# Mutating a nanobody against a Lysinibacillus DUF4183 protein

The surface this nanobody covers, on a DUF4183 domain-containing protein from Lysinibacillus, is mostly strands and loops. It offers a hydrophobic patch beside a stretch of accessible backbone groups.

Target sequence: MSIINHQSNLSKPFLSIPELNKNEQTLFKIPKKATIFEYYSVSDGYKKIFTNNDSLSGYGEQKIQDTENVSLYNLFINGVLQPSATYKIEDEKLILTTDDVPIKGSPIILQMILI

Starting nanobody: EVQLLESGGGLVQAGDSLRLSCAASGRTSRLALMGWFRQAPGKEREFVAAIFRRTGYEYYADSVKGRFTISRDNAKNTVYLQMNSLKPEDTAIYYCAATRQGNLAELLLPDGYDYWGQGTQVTVSS

Here is the predicted structure of the unmutated complex.
Amino acid sequence: MSIINHQSNLSKPFLSIPELNKNEQTLFKIPKKATIFEYYSVSDGYKKIFTNNDSLSGYGEQKIQDTENVSLYNLFINGVLQPSATYKIEDEKLILTTDDVPIKGSPIILQMILI
Amino acid sequence: EVQLLESGGGLVQAGDSLRLSCAASGRTSRLALMGWFRQAPGKEREFVAAIFRRTGYEYYADSVKGRFTISRDNAKNTVYLQMNSLKPEDTAIYYCAATRQGNLAELLLPDGYDYWGQGTQVTVSS
Repeated sequence: MSIINHQSNLSKPFLSIPELNKNEQTLFKIPKKATIFEYYSVSDGYKKIFTNNDSLSGYGEQKIQDTENVSLYNLFINGVLQPSATYKIEDEKLILTTDDVPIKGSPIILQMILI
Repeated sequence: EVQLLESGGGLVQAGDSLRLSCAASGRTSRLALMGWFRQAPGKEREFVAAIFRRTGYEYYADSVKGRFTISRDNAKNTVYLQMNSLKPEDTAIYYCAATRQGNLAELLLPDGYDYWGQGTQVTVSS
């Protein structure tokens, strides 16, 4: 999927934290002062390692930040939130650790939440 | 590569206070979040409290808010849980946990944490 940034007209493929069951009283709420950065890419159907060179143009400067600088990560592949055990962030790289490769064209969104 | 060691558990009476410690060793600069879970007999491990490394932001389970305080000493790589006004319901094994990369959906679940201590028993008698 290719996203062209016309700042007033583009919508992001996935812009919010998925809602949890409203009966869960332990739902974490993001503090008001939190900063969110996002990295966007698209699967080629083969690669499991995504770098800053793989970022989609049109969303300003996008950088994968390492764990020492980030409080929480949300990874969405084709709109589906990935369990943290299925990937790791290392050396400014997103590394998928499952055997499967995302289907070609699947949007990849990494949210980096700084609390 | 990261090891967590809890201490400070014991037997106390309802209404007493107790302070747990969790000393972290190894490559601790990459830990984004440290916290405490507890497990009562016959129950699942449940979230108690966590503290974020970046700003020291604290988060608490509703059942312990106002009674428990999480804190840290960066010089000692140690996180504390001050437990006040203890109740028999607080009886559990308390586990220190830490992660390099959690997500919002897993933050309050054991699956969101990569490193665990061995646990320390807290028993609150009536």

Every structure and binding verdict here comes from computation, not experiment. Numbering is sequential along each chain and follows no antibody scheme. Residues belong to the nanobody unless marked as the target's. Each round mutates the current lead, the best design so far, within its binding loops, CDR1 to CDR3.

## Round 1: Y59→G + L104→R

In CDR2, Y59 touches target F28 and hydrogen-bonds to target L27's backbone. In CDR3, L104 sits against target F28, I30, L72 and I113, its backbone bonding to target N74. Scoring the pair suggests far poorer binding, and no reliable pose emerges. Losing a ring and placing a charge among hydrophobic residues could both hurt.

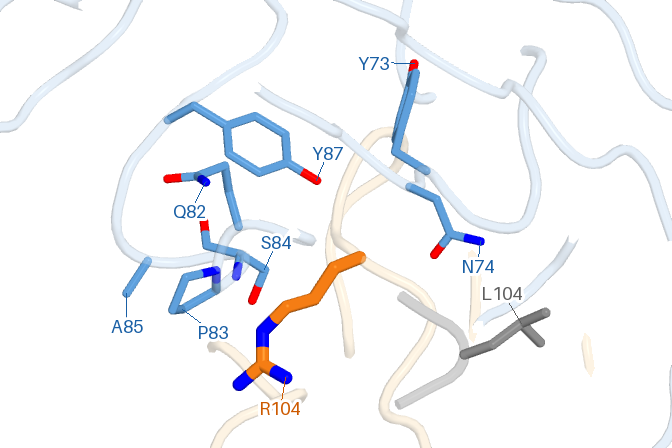
L104→R overlaid on the earlier pose near target Y73, N74 and Y87, with the old side chain gray, the new orange and the target blue. In every panel, a dashed line is a polar contact in that particular model; a bond that most other predictions lack is treated as absent in the text.

## Round 2: Y57→E + N103→Y + A105→G

Y57 in CDR2 covers target F28, P31 and I115. In CDR3, N103 meets target N74 and bonds to target Q82's backbone, while A105 grazes target L81. The predicted effect is severe impairment. The pose is uncertain, but glutamate seems ill suited to Y57's nonpolar surroundings.

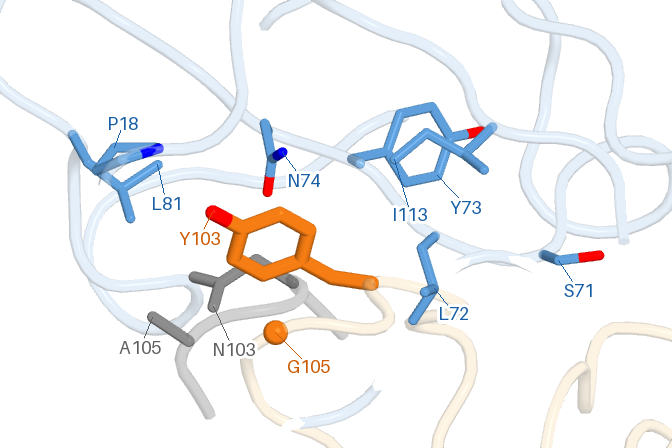
N103→Y + A105→G overlaid on the earlier pose, with target Y73, N74 and L81.

## Round 3: F52→Y + G102→L + E106→T

F52 in CDR2 contacts target F28, S71, L72 and I115. In CDR3, G102 pairs backbone to backbone with target Y73, and E106 hydrogen-bonds to target S84. This variant is predicted to be a much weaker binder than the current lead. It cannot be placed reliably, though threonine may be too short to replace glutamate.

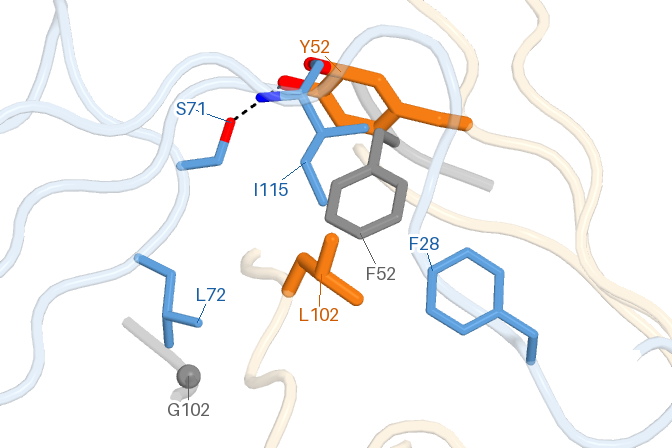
F52→Y + G102→L with target F28, S71, L72 and I115.

## Round 4: R54→S + N103→Y

R54 in CDR2 leans on target L114, and N103 lies by target N74 and Q82. Scoring suggests far poorer binding, with no dependable pose. Tyrosine at 103 recurs from round 2 and may be too bulky, but neither round isolates it.

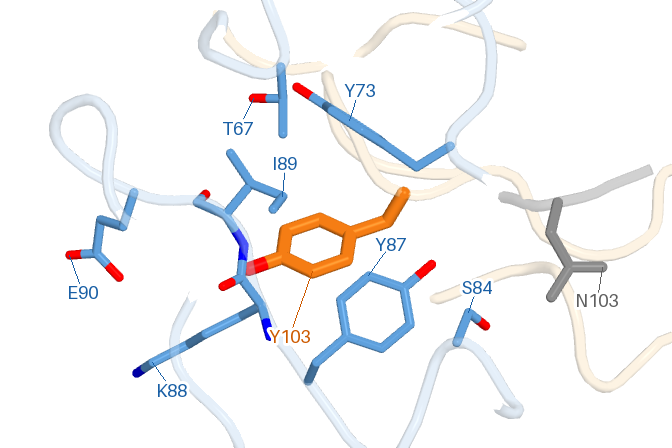
N103→Y overlaid on the earlier pose, with target Y73, S84 and Y87.

## Round 5: T55→V + Y59→K + G102→S

T55, Y59 and G102 hydrogen-bond to the target backbone at I115, L27 and Y73, respectively. A large impairment is probable. No convincing complex is modelled; valine's lack of a hydroxyl and lysine's charge beside target F28 are possible causes.

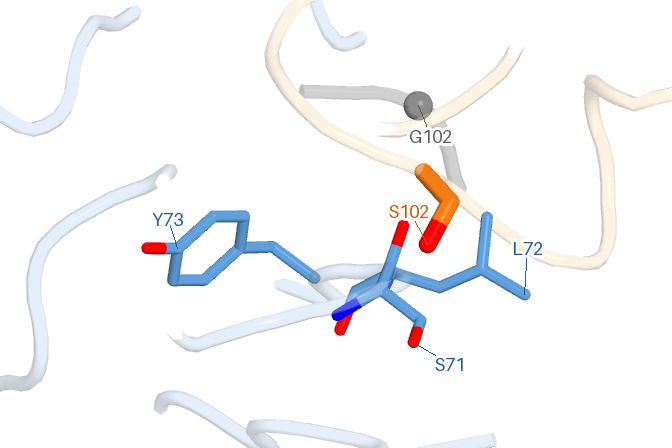
G102→S overlaid on the earlier pose, with target S71, L72 and Y73.

## Round 6: L107→Q + L108→W

These CDR3 leucines rest on target F28 and L27, respectively. The variant is expected to bind more weakly than the current lead. Neither replacement keeps a steady contact, and Y57 loses target F28. Glutamine may be too polar here, and tryptophan too large.

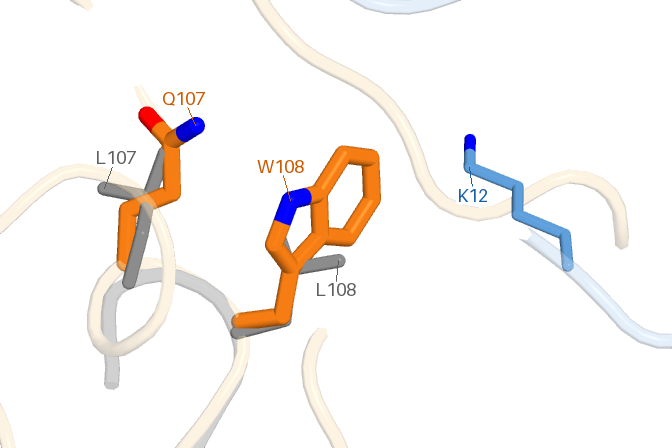
L107→Q + L108→W with target K12, the old binder overlaid on the new pose.

## Round 7: F52→M + L108→Y

F52 lies among target F28, S71, L72 and I115, while L108 touches target L27. Scoring points to much poorer binding. Without a trustworthy pose the cause is unclear, though flexible methionine may substitute poorly for a flat ring.

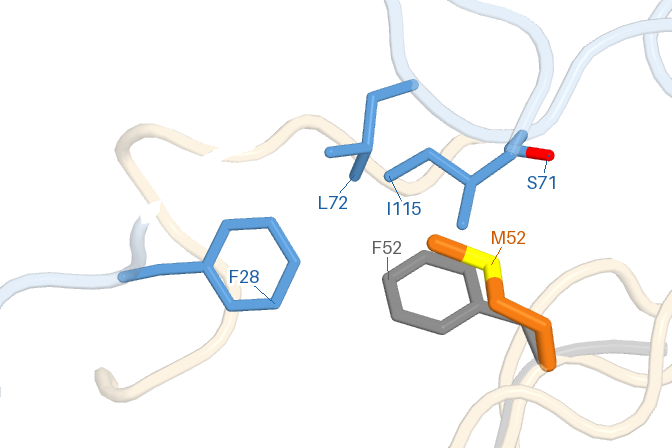
F52→M overlaid on the earlier pose, with target F28, L72 and I115.

## Round 8: R100→L + G102→D + L104→I

In CDR3, R100 touches target T67, G102 pairs with target Y73, and L104 occupies the hydrophobic patch. The forecast is a steep decline. The pose is unresolved, but burying aspartate near target L72 could be costly.

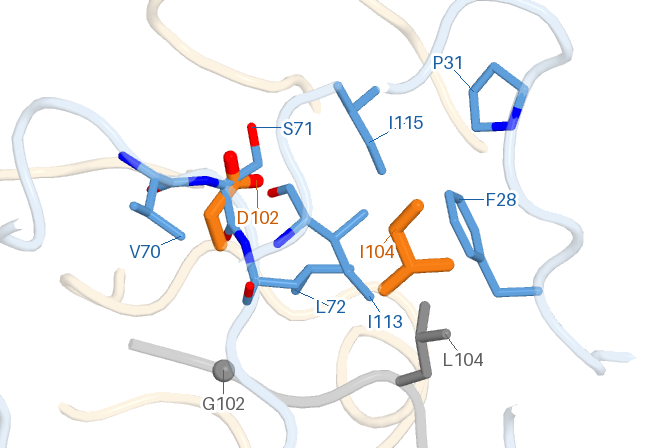
G102→D + L104→I overlaid on the earlier pose, with target F28, L72 and I113.

## Round 9: G102→V + N103→Q + L104→P

This CDR3 stretch hydrogen-bonds to target Y73, Q82 and N74, with L104 in the hydrophobic patch. The variant is predicted to be a stronger binder and becomes the current lead.

V102 keeps the backbone pairing and adds packing on target L72. The longer Q103 retains its bond to target Q82, reaches target S84 and hydrogen-bonds to target Y87. P104, lacking a backbone NH, gives up the bond to target N74 but still touches target I30, L72, N74 and I113. Elsewhere, R30's backbone bonds to target T67 and L108 gains target F28, while A32 and R100 loosen. Added packing and a stiffer loop may together explain the gain.

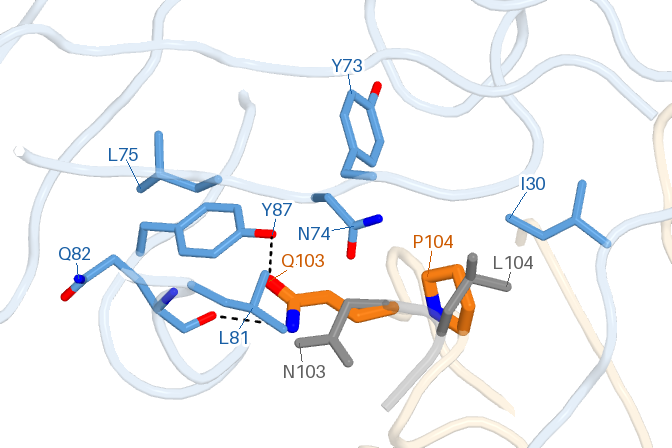
N103→Q + L104→P with target I30, N74, Q82 and Y87.

## Round 10: R100→P + Q103→R

R100 now only brushes target T67, whereas Q103 bonds to target Q82 and Y87. Scoring suggests far poorer binding, and no credible pose results. Arginine may not reproduce the amide's hydrogen bonds, and proline could distort the loop's base.

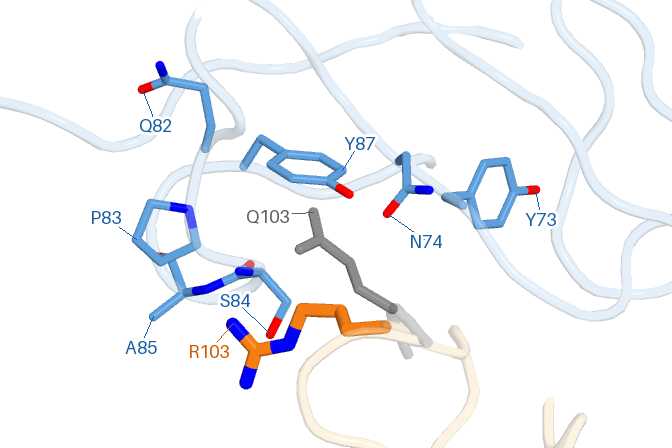
Q103→R overlaid on the earlier pose, with target N74, Q82 and Y87.

## Round 11: S29→N + R30→V + R54→Y

In CDR1, S29 grazes target E68 and R30's backbone bonds to target T67. R54 touches target L114 and bonds to target I115's backbone. Major impairment is predicted. Placement is uncertain, but as in round 4, losing the long, flexible donor at 54 may contribute.

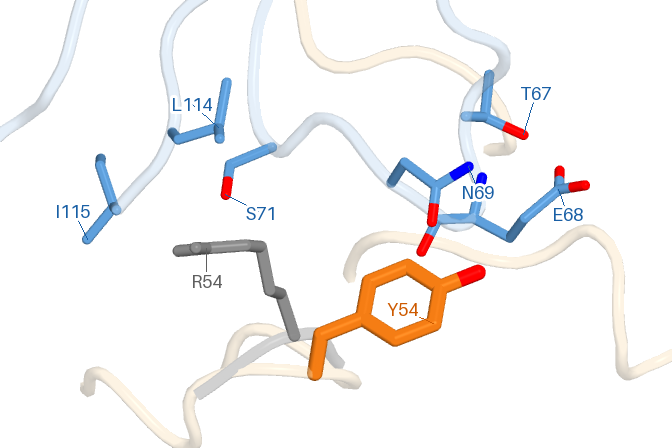
R54→Y overlaid on the earlier pose, with target E68, L114 and I115.

## Round 12: A32→N + R100→A

A32 in CDR1 skims target T67, V70 and S71, and R100 hardly reaches target T67. The variant is modelled as a stronger binder, so both mutations carry forward.

N32 hydrogen-bonds to the backbone of target V70 and S71, while A100 makes no lasting contact. R54 shifts from target L114 to E68, R30 loses its bond, and F52 leaves target F28. The new amide bonds plausibly outweigh these losses, though trimming R100 may also help.

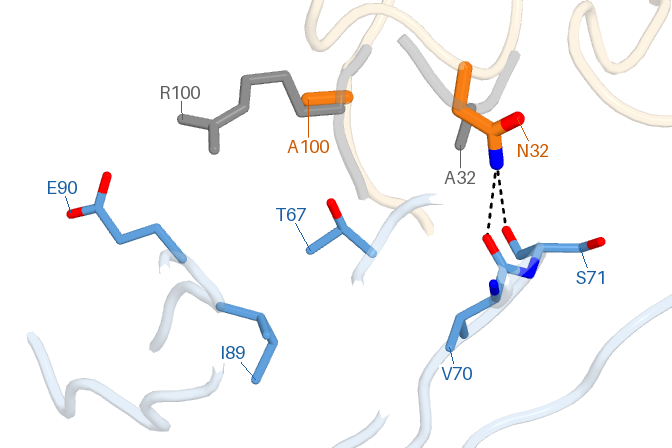
A32→N + R100→A with target T67, V70 and S71.

## Round 13: Y59→F + L108→M

Y59 rests on target F28, and L108 spans target T26, L27 and F28. Scoring the pair suggests poorer binding. Both replacements touch only target F28. V102 also loses target L72, and Q103 loses its packing on target S84 and its bond to target Y87. Leucine's branched shape may help seat the whole loop.

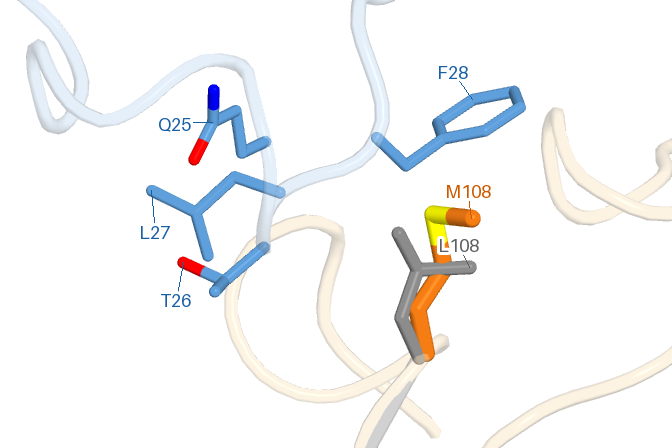
L108→M with target T26, L27 and F28.

## Round 14: T99→V + A105→N

Neither CDR3 residue touches the target steadily. The prediction is a probable improvement, and this becomes the current lead. V99 stays clear of the target, N105 brushes target L81, and Q103 packs more steadily on target N74. These small changes explain little, so the effect may come through loop shape.

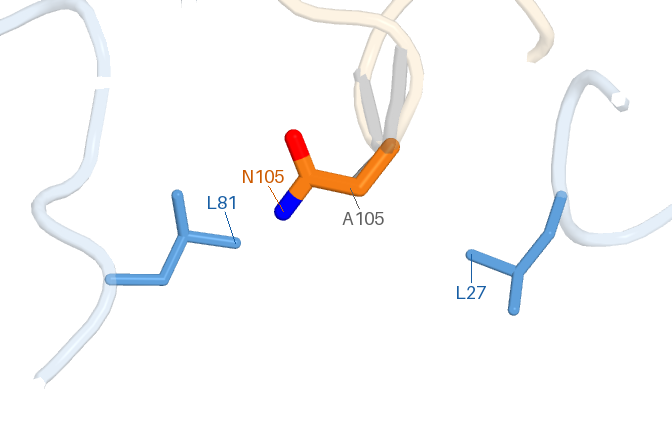
A105→N with target L27 and L81.

## Round 15: Y59→L + L107→I

Both residues lie against target F28. The variant is predicted to bind about as well as the current lead, which stays. Both replacements keep that contact, although Y57 loses it. These positions seem to tolerate some exchange of hydrophobic shapes.

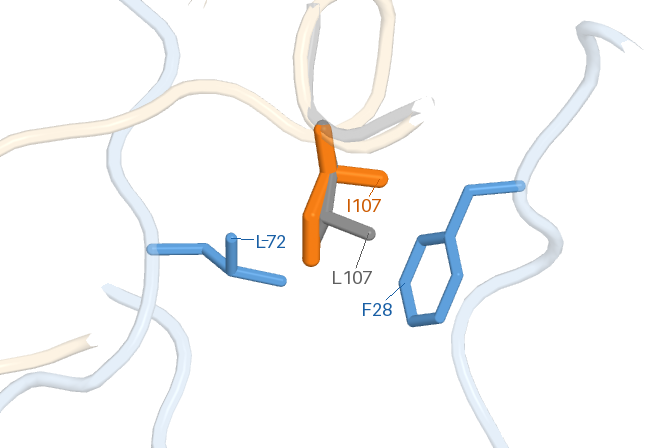
L107→I with target F28 and L72.

## Round 16: Y57→F + N105→Y + L107→I

Y57 covers target F28, P31 and I115, N105 grazes target L81, and L107 touches target F28. Scoring suggests far poorer binding. Yet F57 keeps its partners, Y105 settles on target L81, and I107 adds target L72. Q103 trades packing on target N74 for a bond to target L75's backbone. The contacts do not explain so large a drop.

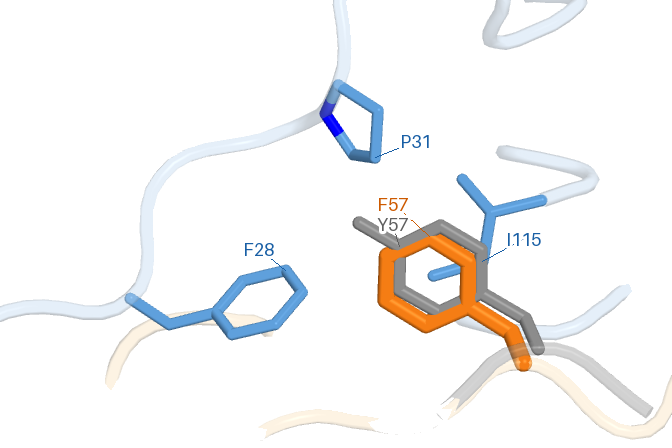
Y57→F with target F28, P31 and I115.

## Round 17: T55→S + Y59→L

T55 both packs against and hydrogen-bonds to target I115, while Y59 touches target F28. The prediction is a probable wash, so the current lead stays. S55 keeps the bond without the packing, L59 holds target F28, and L107 gains target L72. The hydroxyl at 55 seems to matter more than the methyl.

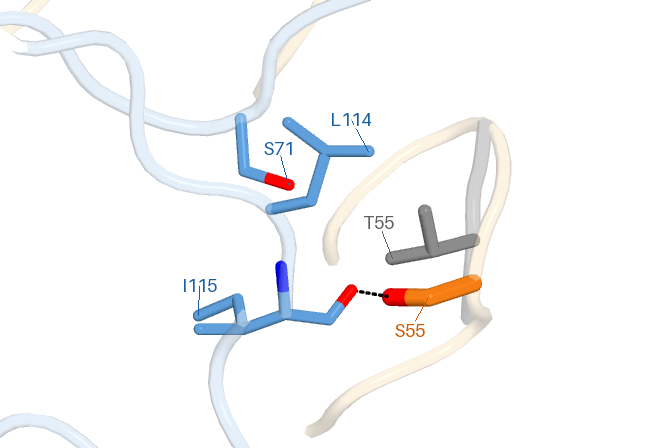
T55→S with target S71, L114 and I115.

## Round 18: Y57→V + N105→S

Y57 bridges target F28, P31 and I115, and N105 sits at the edge of target L81. The variant is expected to be a weaker binder than the current lead. V57 reaches only target I115, S105 still grazes target L81, and Q103 loses target N74. Y59 gains target I115 and P104 gains target F28, perhaps too little to make up for the missing ring.

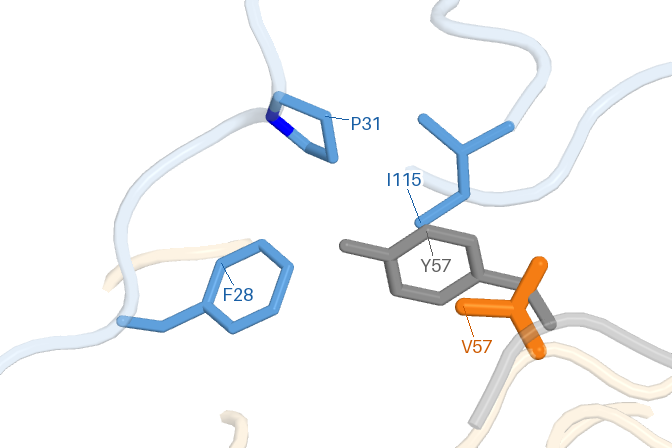
Y57→V with target F28, P31 and I115.

## What the target wants

The best design is that of round 14, predicted to bind far better than the start. It carries A32→N + T99→V + R100→A + G102→V + N103→Q + L104→P + A105→N.

Final nanobody: EVQLLESGGGLVQAGDSLRLSCAASGRTSRLNLMGWFRQAPGKEREFVAAIFRRTGYEYYADSVKGRFTISRDNAKNTVYLQMNSLKPEDTAIYYCAAVAQVQPNELLLPDGYDYWGQGTQVTVSS

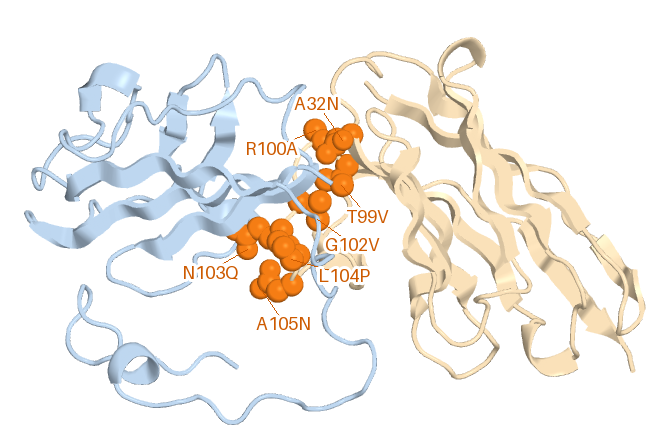
The final complex, with the target pale blue, the binder pale orange and the mutated side chains as orange spheres.

The predictions favor hydrophobic cover over target F28, I30, L72 and I115, supplied by rings at 52 and 57, proline at 104, and leucines at 107 and 108. Leucine at 59 and isoleucine at 107 appear tolerable together.

They also favor polar side chains that reach the target's backbone: N32 to target S71, R54 to target T67, a hydroxyl at 55 to target I115, Q103 to target Q82, and E106 to target S84. Q101, never varied, bonds to target Y87 and I89. V102 pairs its own backbone with target Y73, and is best kept as a unit with Q103 and P104.

The predictions disfavor charges at 57, 59, 102 and 104, tyrosine or arginine at 103, and replacing F52, R54, Y57 or L108. Each warning is an inference from mutations made in combination.